# Fitting a helical minibinder to a plant helical domain

A surface that mixes greasy side chains with threonines, glutamines and a histidine poses a chemical problem: a binder must cover the nonpolar parts without stranding polar groups away from water. Here that surface belongs to a bifunctional inhibitor/plant lipid transfer protein/seed storage helical domain-containing protein from rosids.

Target sequence: MARLSSNLMILAIWAVTTMLFMSKATEGCQGDLQGLITHCAIYVQKGTPMIKPSAPCCDAVRTVDIPCACQHITKEIEGLVDMNKVFNLASSCGRPLPHGTKCGSSTVP

Starting minibinder, 82 residues: SDFAEEYEGMTPKEIARKRHAAFMRFLRRVIRHTEREIRRLERAGRPEDEELIRAQKILLRNLKRIARKEERLFRRLLRELD

Structure prediction before any mutation:
């Protein structure tokens, strides 16, 4: 078993992205989650600077049941996205999360 | 409940194919959207868009890498389910 961490990362990405996709179809969180991913992923990815979100991204953010979506953020998802950028994105789109709000394993500063 | 119903009566191999097809369809849509955004921003040529273009190209590269890894993982999963 070479590269166990590489295989785990591949499986985690596959599980996380398919779970988010299937969760939208089966778990009932309100909002355009596919639009959220399509238009907003660019602003929350690791390894990029903070960039002002586009109007289509913020439109999707305004439709989302944020408490519900936060309940479905796993450690695998947190490995793909920068959670501080997620919190800043929400604020930039006019939906600041209160200090101390838990989202996945992270807490809003 | 809705998850269990969606896969009821399906073999593991059929489930894997259904999830793979749905995931690839969504991923291709995101890739196409990202490519269109890059072309739009480059055609406009505005200096303020340079960071956004770089971020879009990073995302595009990562999405394509994910797509290739998904194809390899899917083929391996099908062999293991035979």

All structures and all effects of substitutions are inferred from computational predictions, not measured.

At the start, binder helix 2 meets target W14, T18 and the region from Q34 to H39. Helix 3 reaches from target L11 and W14 to A41, I42, Q45 and I51. Each mutant is made from the best design so far, the incumbent, and its substitutions are carried forward only if it does better.

## R76E

What does reversing a charge on binder helix 3 do? It is predicted to leave binding about the same, so the incumbent stays. Binder R76 only grazes target N7, which suggests there is little to lose, although the glutamate's placement is uncertain.

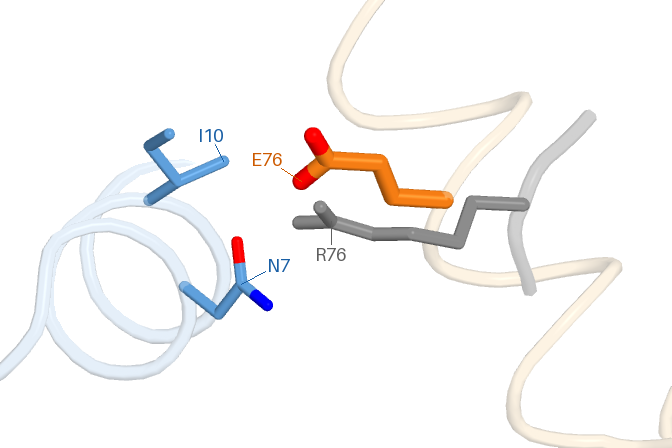
Binder R76E beside target N7 and I10, with the old side chain in gray, the new one in orange and target residues in blue. In every panel, a dashed line is a polar contact in that particular model; the description keeps to bonds found in a majority of the models.

## F26V

Can valine stand in for F26 on binder helix 2? The substitution is predicted to weaken binding. The phenyl ring lies against target Q34 and I37. Valine cannot be placed reliably, but it is probably too short to cover the same surface.

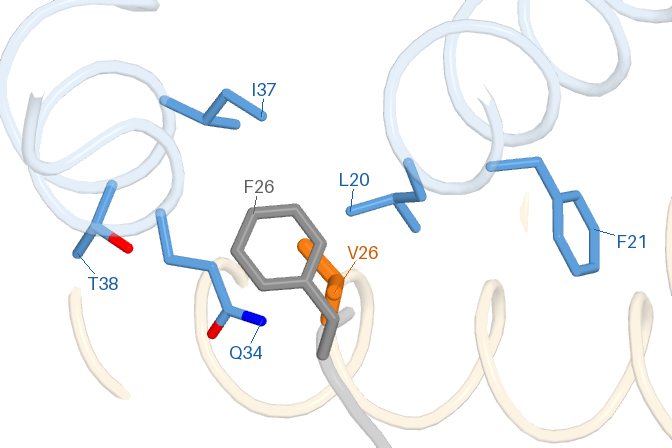
Binder F26V among target L20, F21, Q34, I37 and T38.

## L73V

What if binder L73, on helix 3, shrinks to valine? Predicted binding hardly changes, and leucine is retained. It rests on target L11 and W14, yet its full length appears dispensable. Where the valine would sit is unclear.

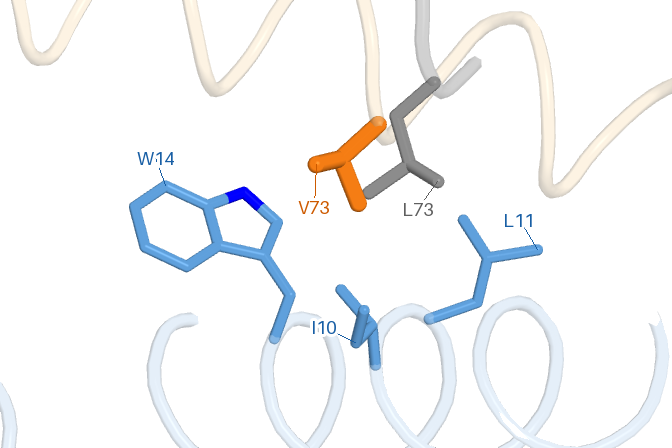
Binder L73V near target I10, L11 and W14.

## A55T

How does threonine fare in place of binder A55? This mutant is predicted to bind more weakly. The alanine, on helix 3, touches target I42 and makes a backbone hydrogen bond to target Q45. The new arrangement is uncertain, but a branched side chain may crowd so close an approach.

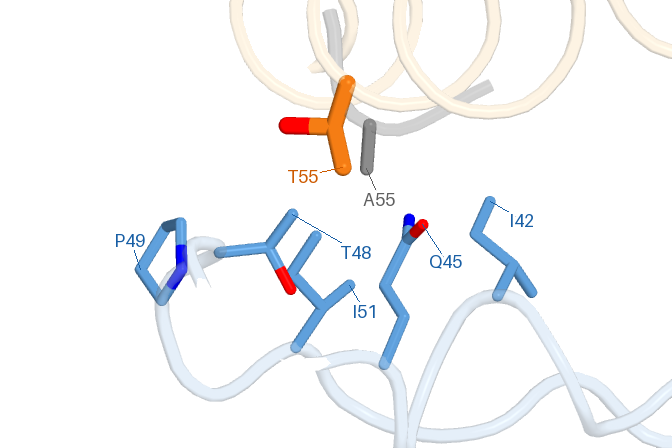
Binder A55T laid onto the earlier pose, with target I42, Q45, T48, P49 and I51.

## H33V and K69G

What follows when binder H33 becomes valine and K69 becomes glycine? Together they are predicted to weaken binding. H33 lies on target T38 and hydrogen-bonds to target H39, while K69 has no steady partner. Neither replacement has a dependable position. Losing the histidine's contacts or loosening helix 3 with glycine could each be responsible.

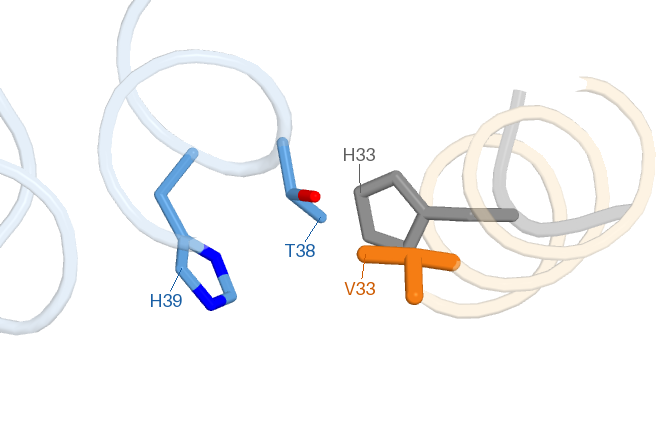
Binder H33V beside target T38 and H39.

## E6Y, R19M and L73F

How does the binder respond to E6Y, R19M and L73F, one on each helix? Weaker binding is predicted. Binder R19 lies along target W14 and hydrogen-bonds to target T18, binder L73 also meets that tryptophan, and E6 makes no lasting contact. The tryptophan's surroundings may be disturbed, but the new geometry is unresolved and no single substitution can be blamed.

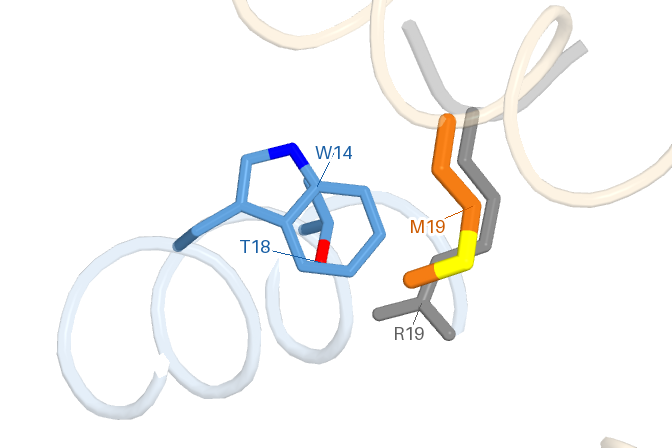
Binder R19M with target W14 and T18.

## I58T

Does a polar threonine at binder position 58 matter? Binding is predicted to stay much as it is, and the substitution is not kept. I58, on helix 3, only brushes target Q45 and T48, so it probably contributes little in this design. The threonine's contacts are uncertain.

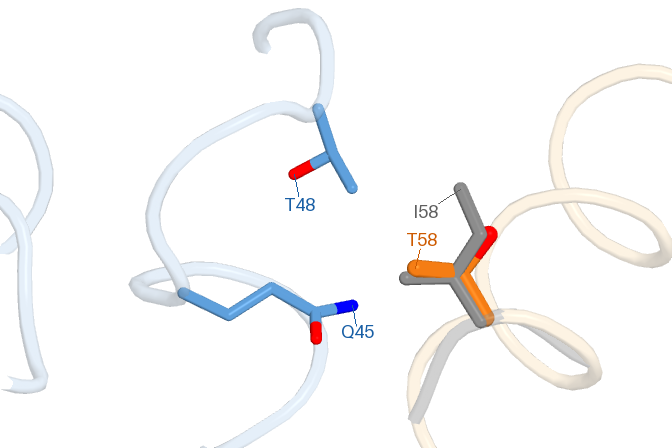
Binder I58T superimposed on the earlier pose, near target Q45 and T48.

## A55G

What happens if binder A55 becomes glycine? Removing the methyl group is predicted to weaken binding. No clear pose emerges, but glycine would give up the side-chain contact with target I42 and make the helix more flexible. Since threonine also loses, alanine's combination of small size and helix preference seems to suit this spot.

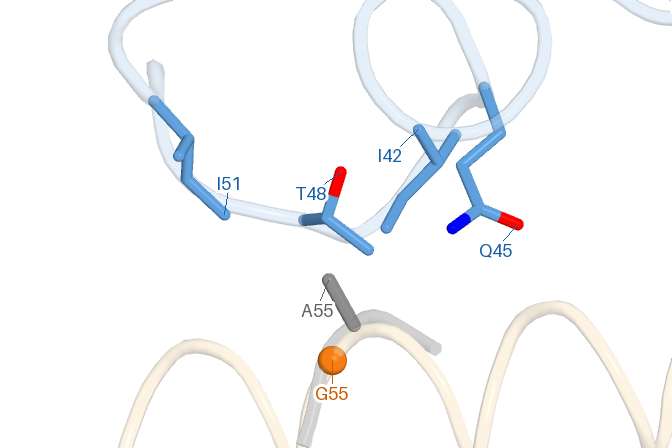
Binder A55G laid onto the earlier pose, with target I42, Q45, T48 and I51.

## I66S

How does serine compare with I66 in the middle of binder helix 3? It is predicted to weaken binding. The contacts do not explain this, since the isoleucine has no consistent target partner and the serine cannot be located with confidence. Perhaps the larger nonpolar side chain supports the binder's own fold.

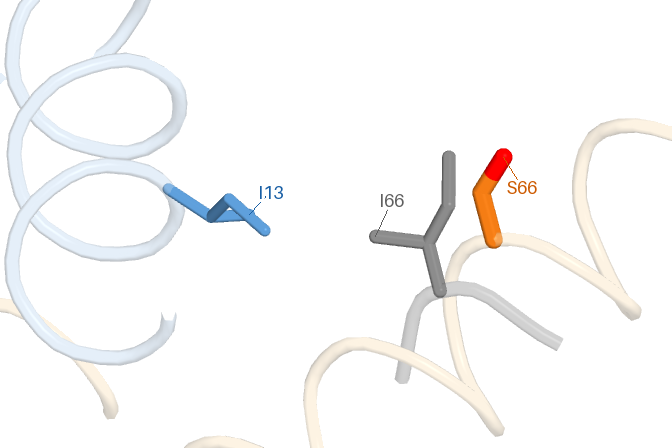
Binder I66S with target I13.

## E80M

What does methionine do in place of E80, near the binder's C terminus? It is predicted to strengthen binding, and this mutant becomes the incumbent. The glutamate has no stable contact, whereas M80 settles against target N7. An uncharged, flexible chain is probably easier to bring out of water here. The gain comes even though binder L73 loses its contact with target W14.

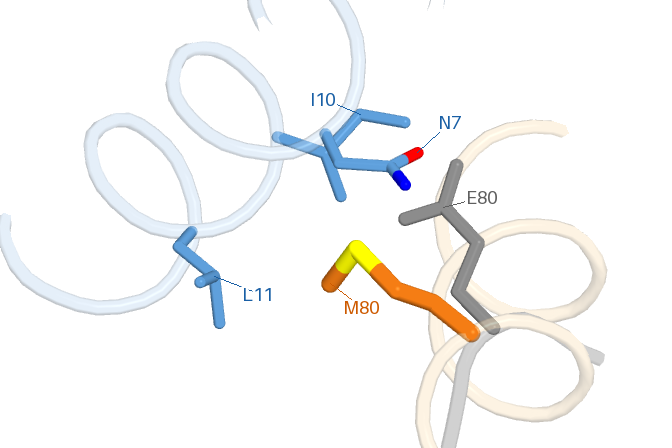
Binder E80M near target N7, I10 and L11, with the old binder laid onto the new pose.

## H33Q and K69N

Can two amides, from H33Q and K69N, serve at these binder positions? The pair is predicted to weaken binding sharply. In the incumbent, H33 rests on target T38 and K69 just reaches target E76; the new contacts are unknown. Loss of a ring, loss of a charge attraction, or both may matter. Both mutants so far change these positions together, so their effects cannot be separated.

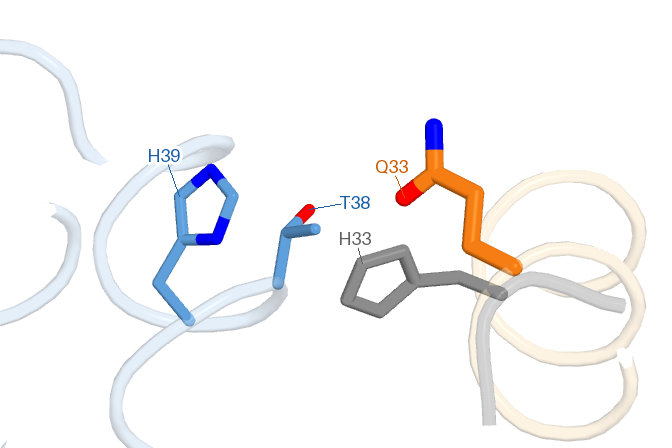
Binder H33Q beside target T38 and H39.

## S1E

What comes of glutamate in place of S1, in the binder's N-terminal loop? The prediction is for weaker binding. Serine has no regular contact with the target and the glutamate's position is unsettled, so the contacts offer no explanation.

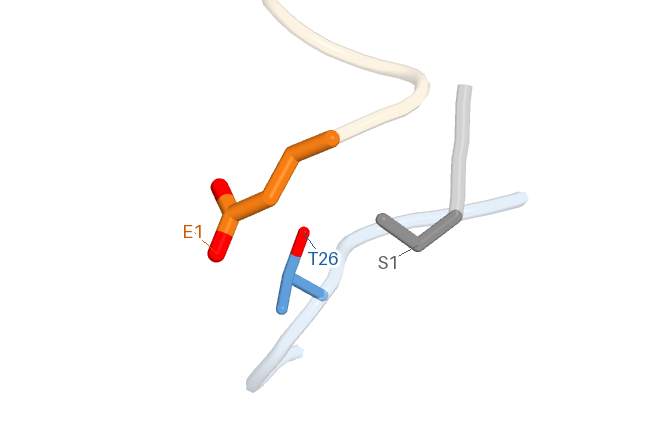
Binder S1E overlaid on the earlier pose, with target T26.

## I58T in the M80 design

How does I58T fare now that the binder carries M80? This time it is predicted to weaken binding. Here I58 sits properly against target Q45. Threonine touches both target Q45 and T48, and binder L59 also gains contact with that glutamine, so lost contacts do not explain the result. A substitution's effect can depend on the design that receives it.

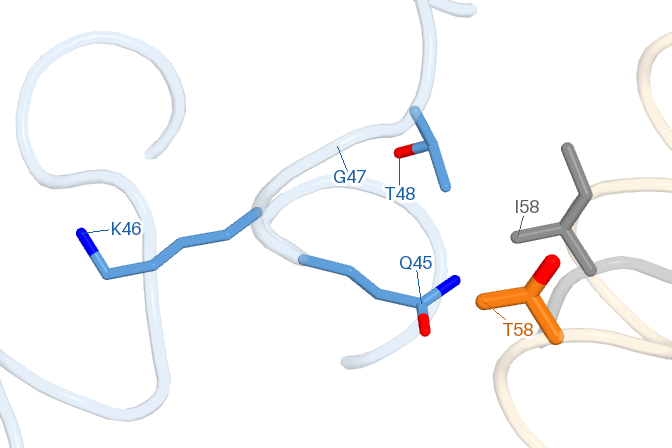
Binder I58T alongside target Q45, K46, G47 and T48.

## I15K, F23H and L73F

What is the joint effect of I15K, F23H and L73F on the binder? They are predicted to weaken binding greatly. Binder F23 meets target F21, L73 skims target I10, and I15 has no steady target contact. With no trustworthy pose, the cause stays open. Histidine may be too polar beside the target's phenyl ring, and L73F has now appeared in two losing combinations.

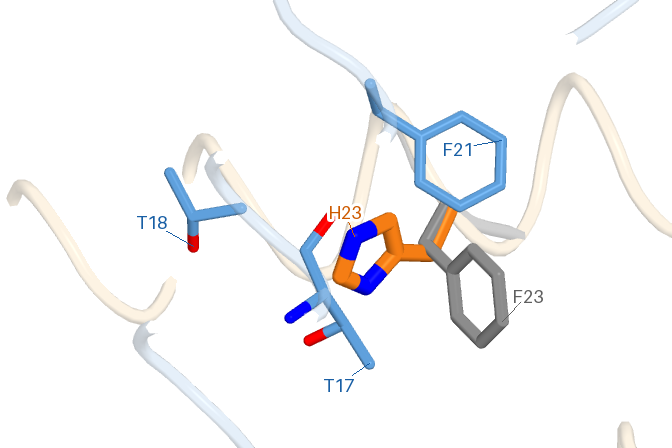
Binder F23H laid onto the earlier pose, near target T17, T18 and F21.

## F26A, A55G and N62H

Where do F26A, A55G and N62H leave the binder? Its predicted binding is far weaker. Binder F26 covers target F21, Q34 and I37. Binder A55 touches target T48 and makes its backbone hydrogen bond to target Q45, which binder N62 only grazes. The mutant's geometry is uncertain, but the loss fits the earlier results of trimming positions 26 and 55 separately.

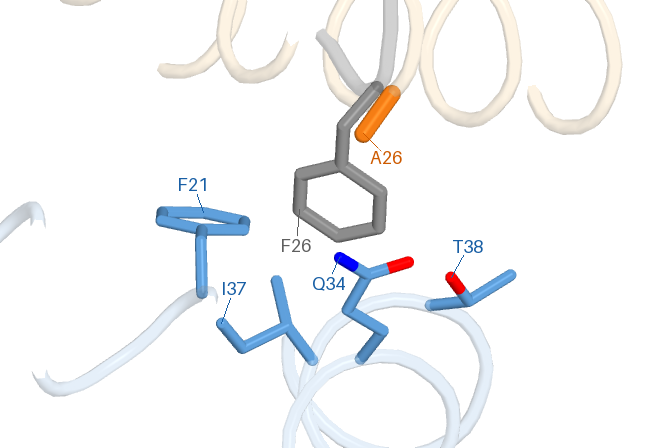
Binder F26A superimposed on the earlier pose, with target F21, Q34, I37 and T38.

## R19M and Q56Y

What happens when the binder takes R19M together with Q56Y? The combination is predicted to strengthen binding greatly and becomes the incumbent. Binder M19 keeps the arginine's contacts with target W14 and T18, gives up a hydrogen bond to target T17, and reaches the target's own M19. Binder Y56, like the glutamine before it, lies on target I42. Elsewhere, binder E51 meets target I51 and binder F74 meets target W14, while binder I58 leaves target Q45.

Both new side chains plausibly suit their nonpolar neighbors better. Neither earns the credit alone, and R19M also belongs to an earlier losing mutant.

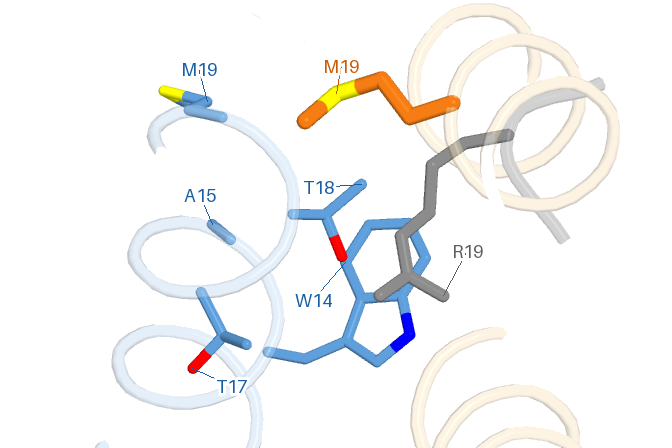
Binder R19M among target W14, A15, T17, T18 and M19.

## L52W, I58N and R76W

How does binder helix 3 take L52W, I58N and R76W? These substitutions are predicted to weaken binding severely. Binder L52 nestles against target I42 and I51, I58 against target T48, and R76 against target I10. None of the replacements can be placed securely. The tryptophans may be too bulky, or asparagine may be a poor fit for the helix.

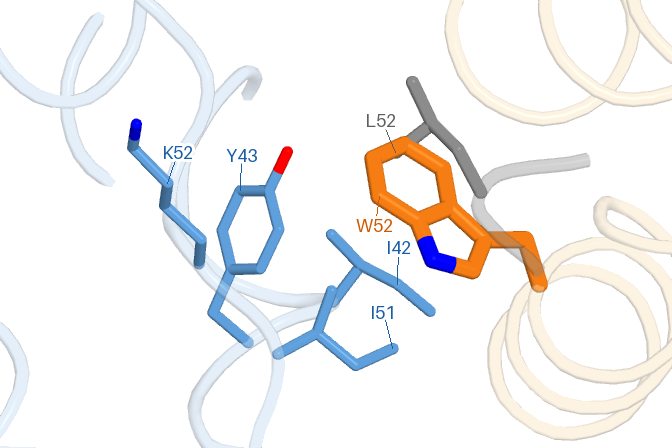
Binder L52W near target I42, Y43, I51 and K52.

## H20Q, H33F and E70Q

What do H20Q, H33F and E70Q do to the binder? They are predicted to strengthen binding, and all three pass into the incumbent. Binder Q20 hydrogen-bonds to target W14, which the histidine scarcely reaches. Position 70 trades its packing and hydrogen bond with that tryptophan for a hydrogen bond to target T17. Binder F33 covers target H39 as well as T38, and binder F23 gains contact with target T17.

Neutral amides may satisfy these polar groups without the cost of burying a charge, while phenylalanine preserves a flat ring at position 33. Their separate contributions are unknown.

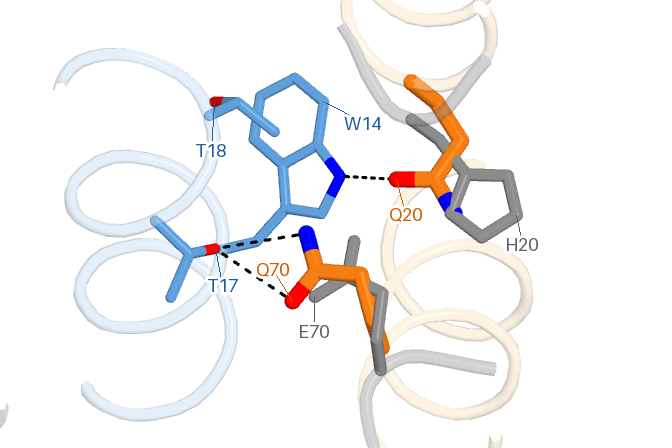
Binder E70Q and H20Q with target W14, T17 and T18.

## F23A

What if F23 on binder helix 2 becomes alanine? The substitution is predicted to strengthen binding and is kept. Alanine still touches target T18 and F21, though no longer T17. Binder L27 and I66 now meet target F21, and binder L59 meets target Q45. Removing the large ring seems to let neighboring side chains close around the target's phenylalanine.

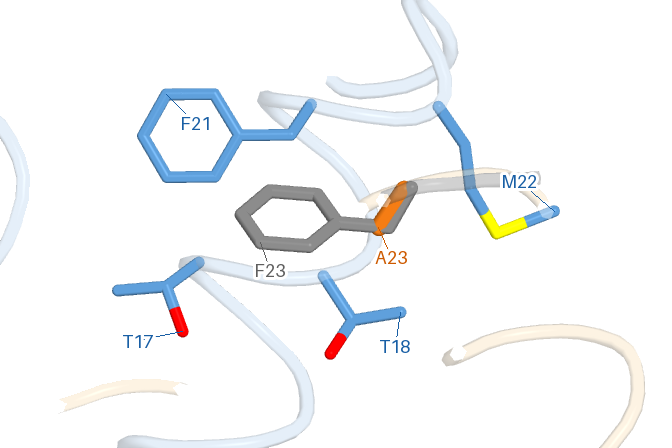
Binder F23A beside target T17, T18, F21 and M22.

## The resulting design

The best design overall carries R19M, H20Q, F23A, H33F, Q56Y, E70Q and E80M. It is predicted to bind far more strongly than the starting design, and its interface is modelled with confidence.

Final sequence: SDFAEEYEGMTPKEIARKMQAAAMRFLRRVIRFTEREIRRLERAGRPEDEELIRAYKILLRNLKRIARKQERLFRRLLRMLD

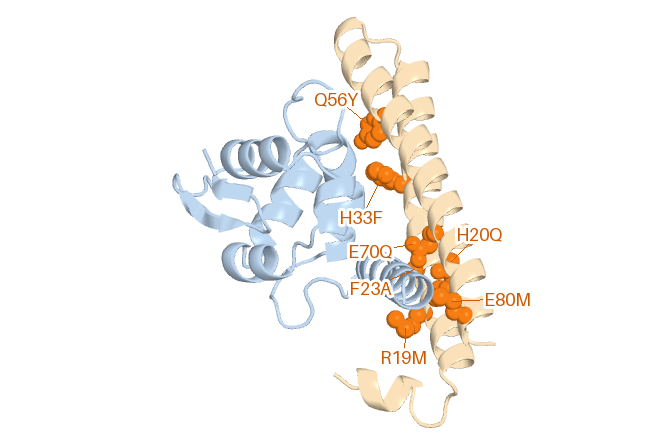
The whole final complex, with the target in pale blue, the binder in pale orange and side chains that differ from the start as orange spheres.

## What this target wants from a binder

The predictions favor nonpolar cover for two target rings. Binder A16, M19, L73, F74 and L77 surround target W14, while binder A23, F26, L27 and I66 gather around target F21. Size matters in both directions: single substitutions support a large ring at binder position 26, a small alanine at 23, and isoleucine over serine at 66.

Around target I42, the favored binder has A55, Y56 and L59, with backbone hydrogen bonds from 55 and 59 to target Q45. Methionine at binder position 80 extends the interface to target N7. Neutral glutamines at binder positions 20 and 70 hydrogen-bond to target W14, T17 and T18, and binder F33 covers target T38 and H39. The support for those three, as for binder M19 and Y56, comes only from combined substitutions.

On the binder, the predictions argue against shrinking F26, replacing A55 with glycine or threonine, putting serine at 66 or glutamate at 1, and using threonine at 58 once the isoleucine there is engaged. Tryptophan at 52 or 76, phenylalanine at 73 and removal of K69 also deserve caution, although each loses only in combination.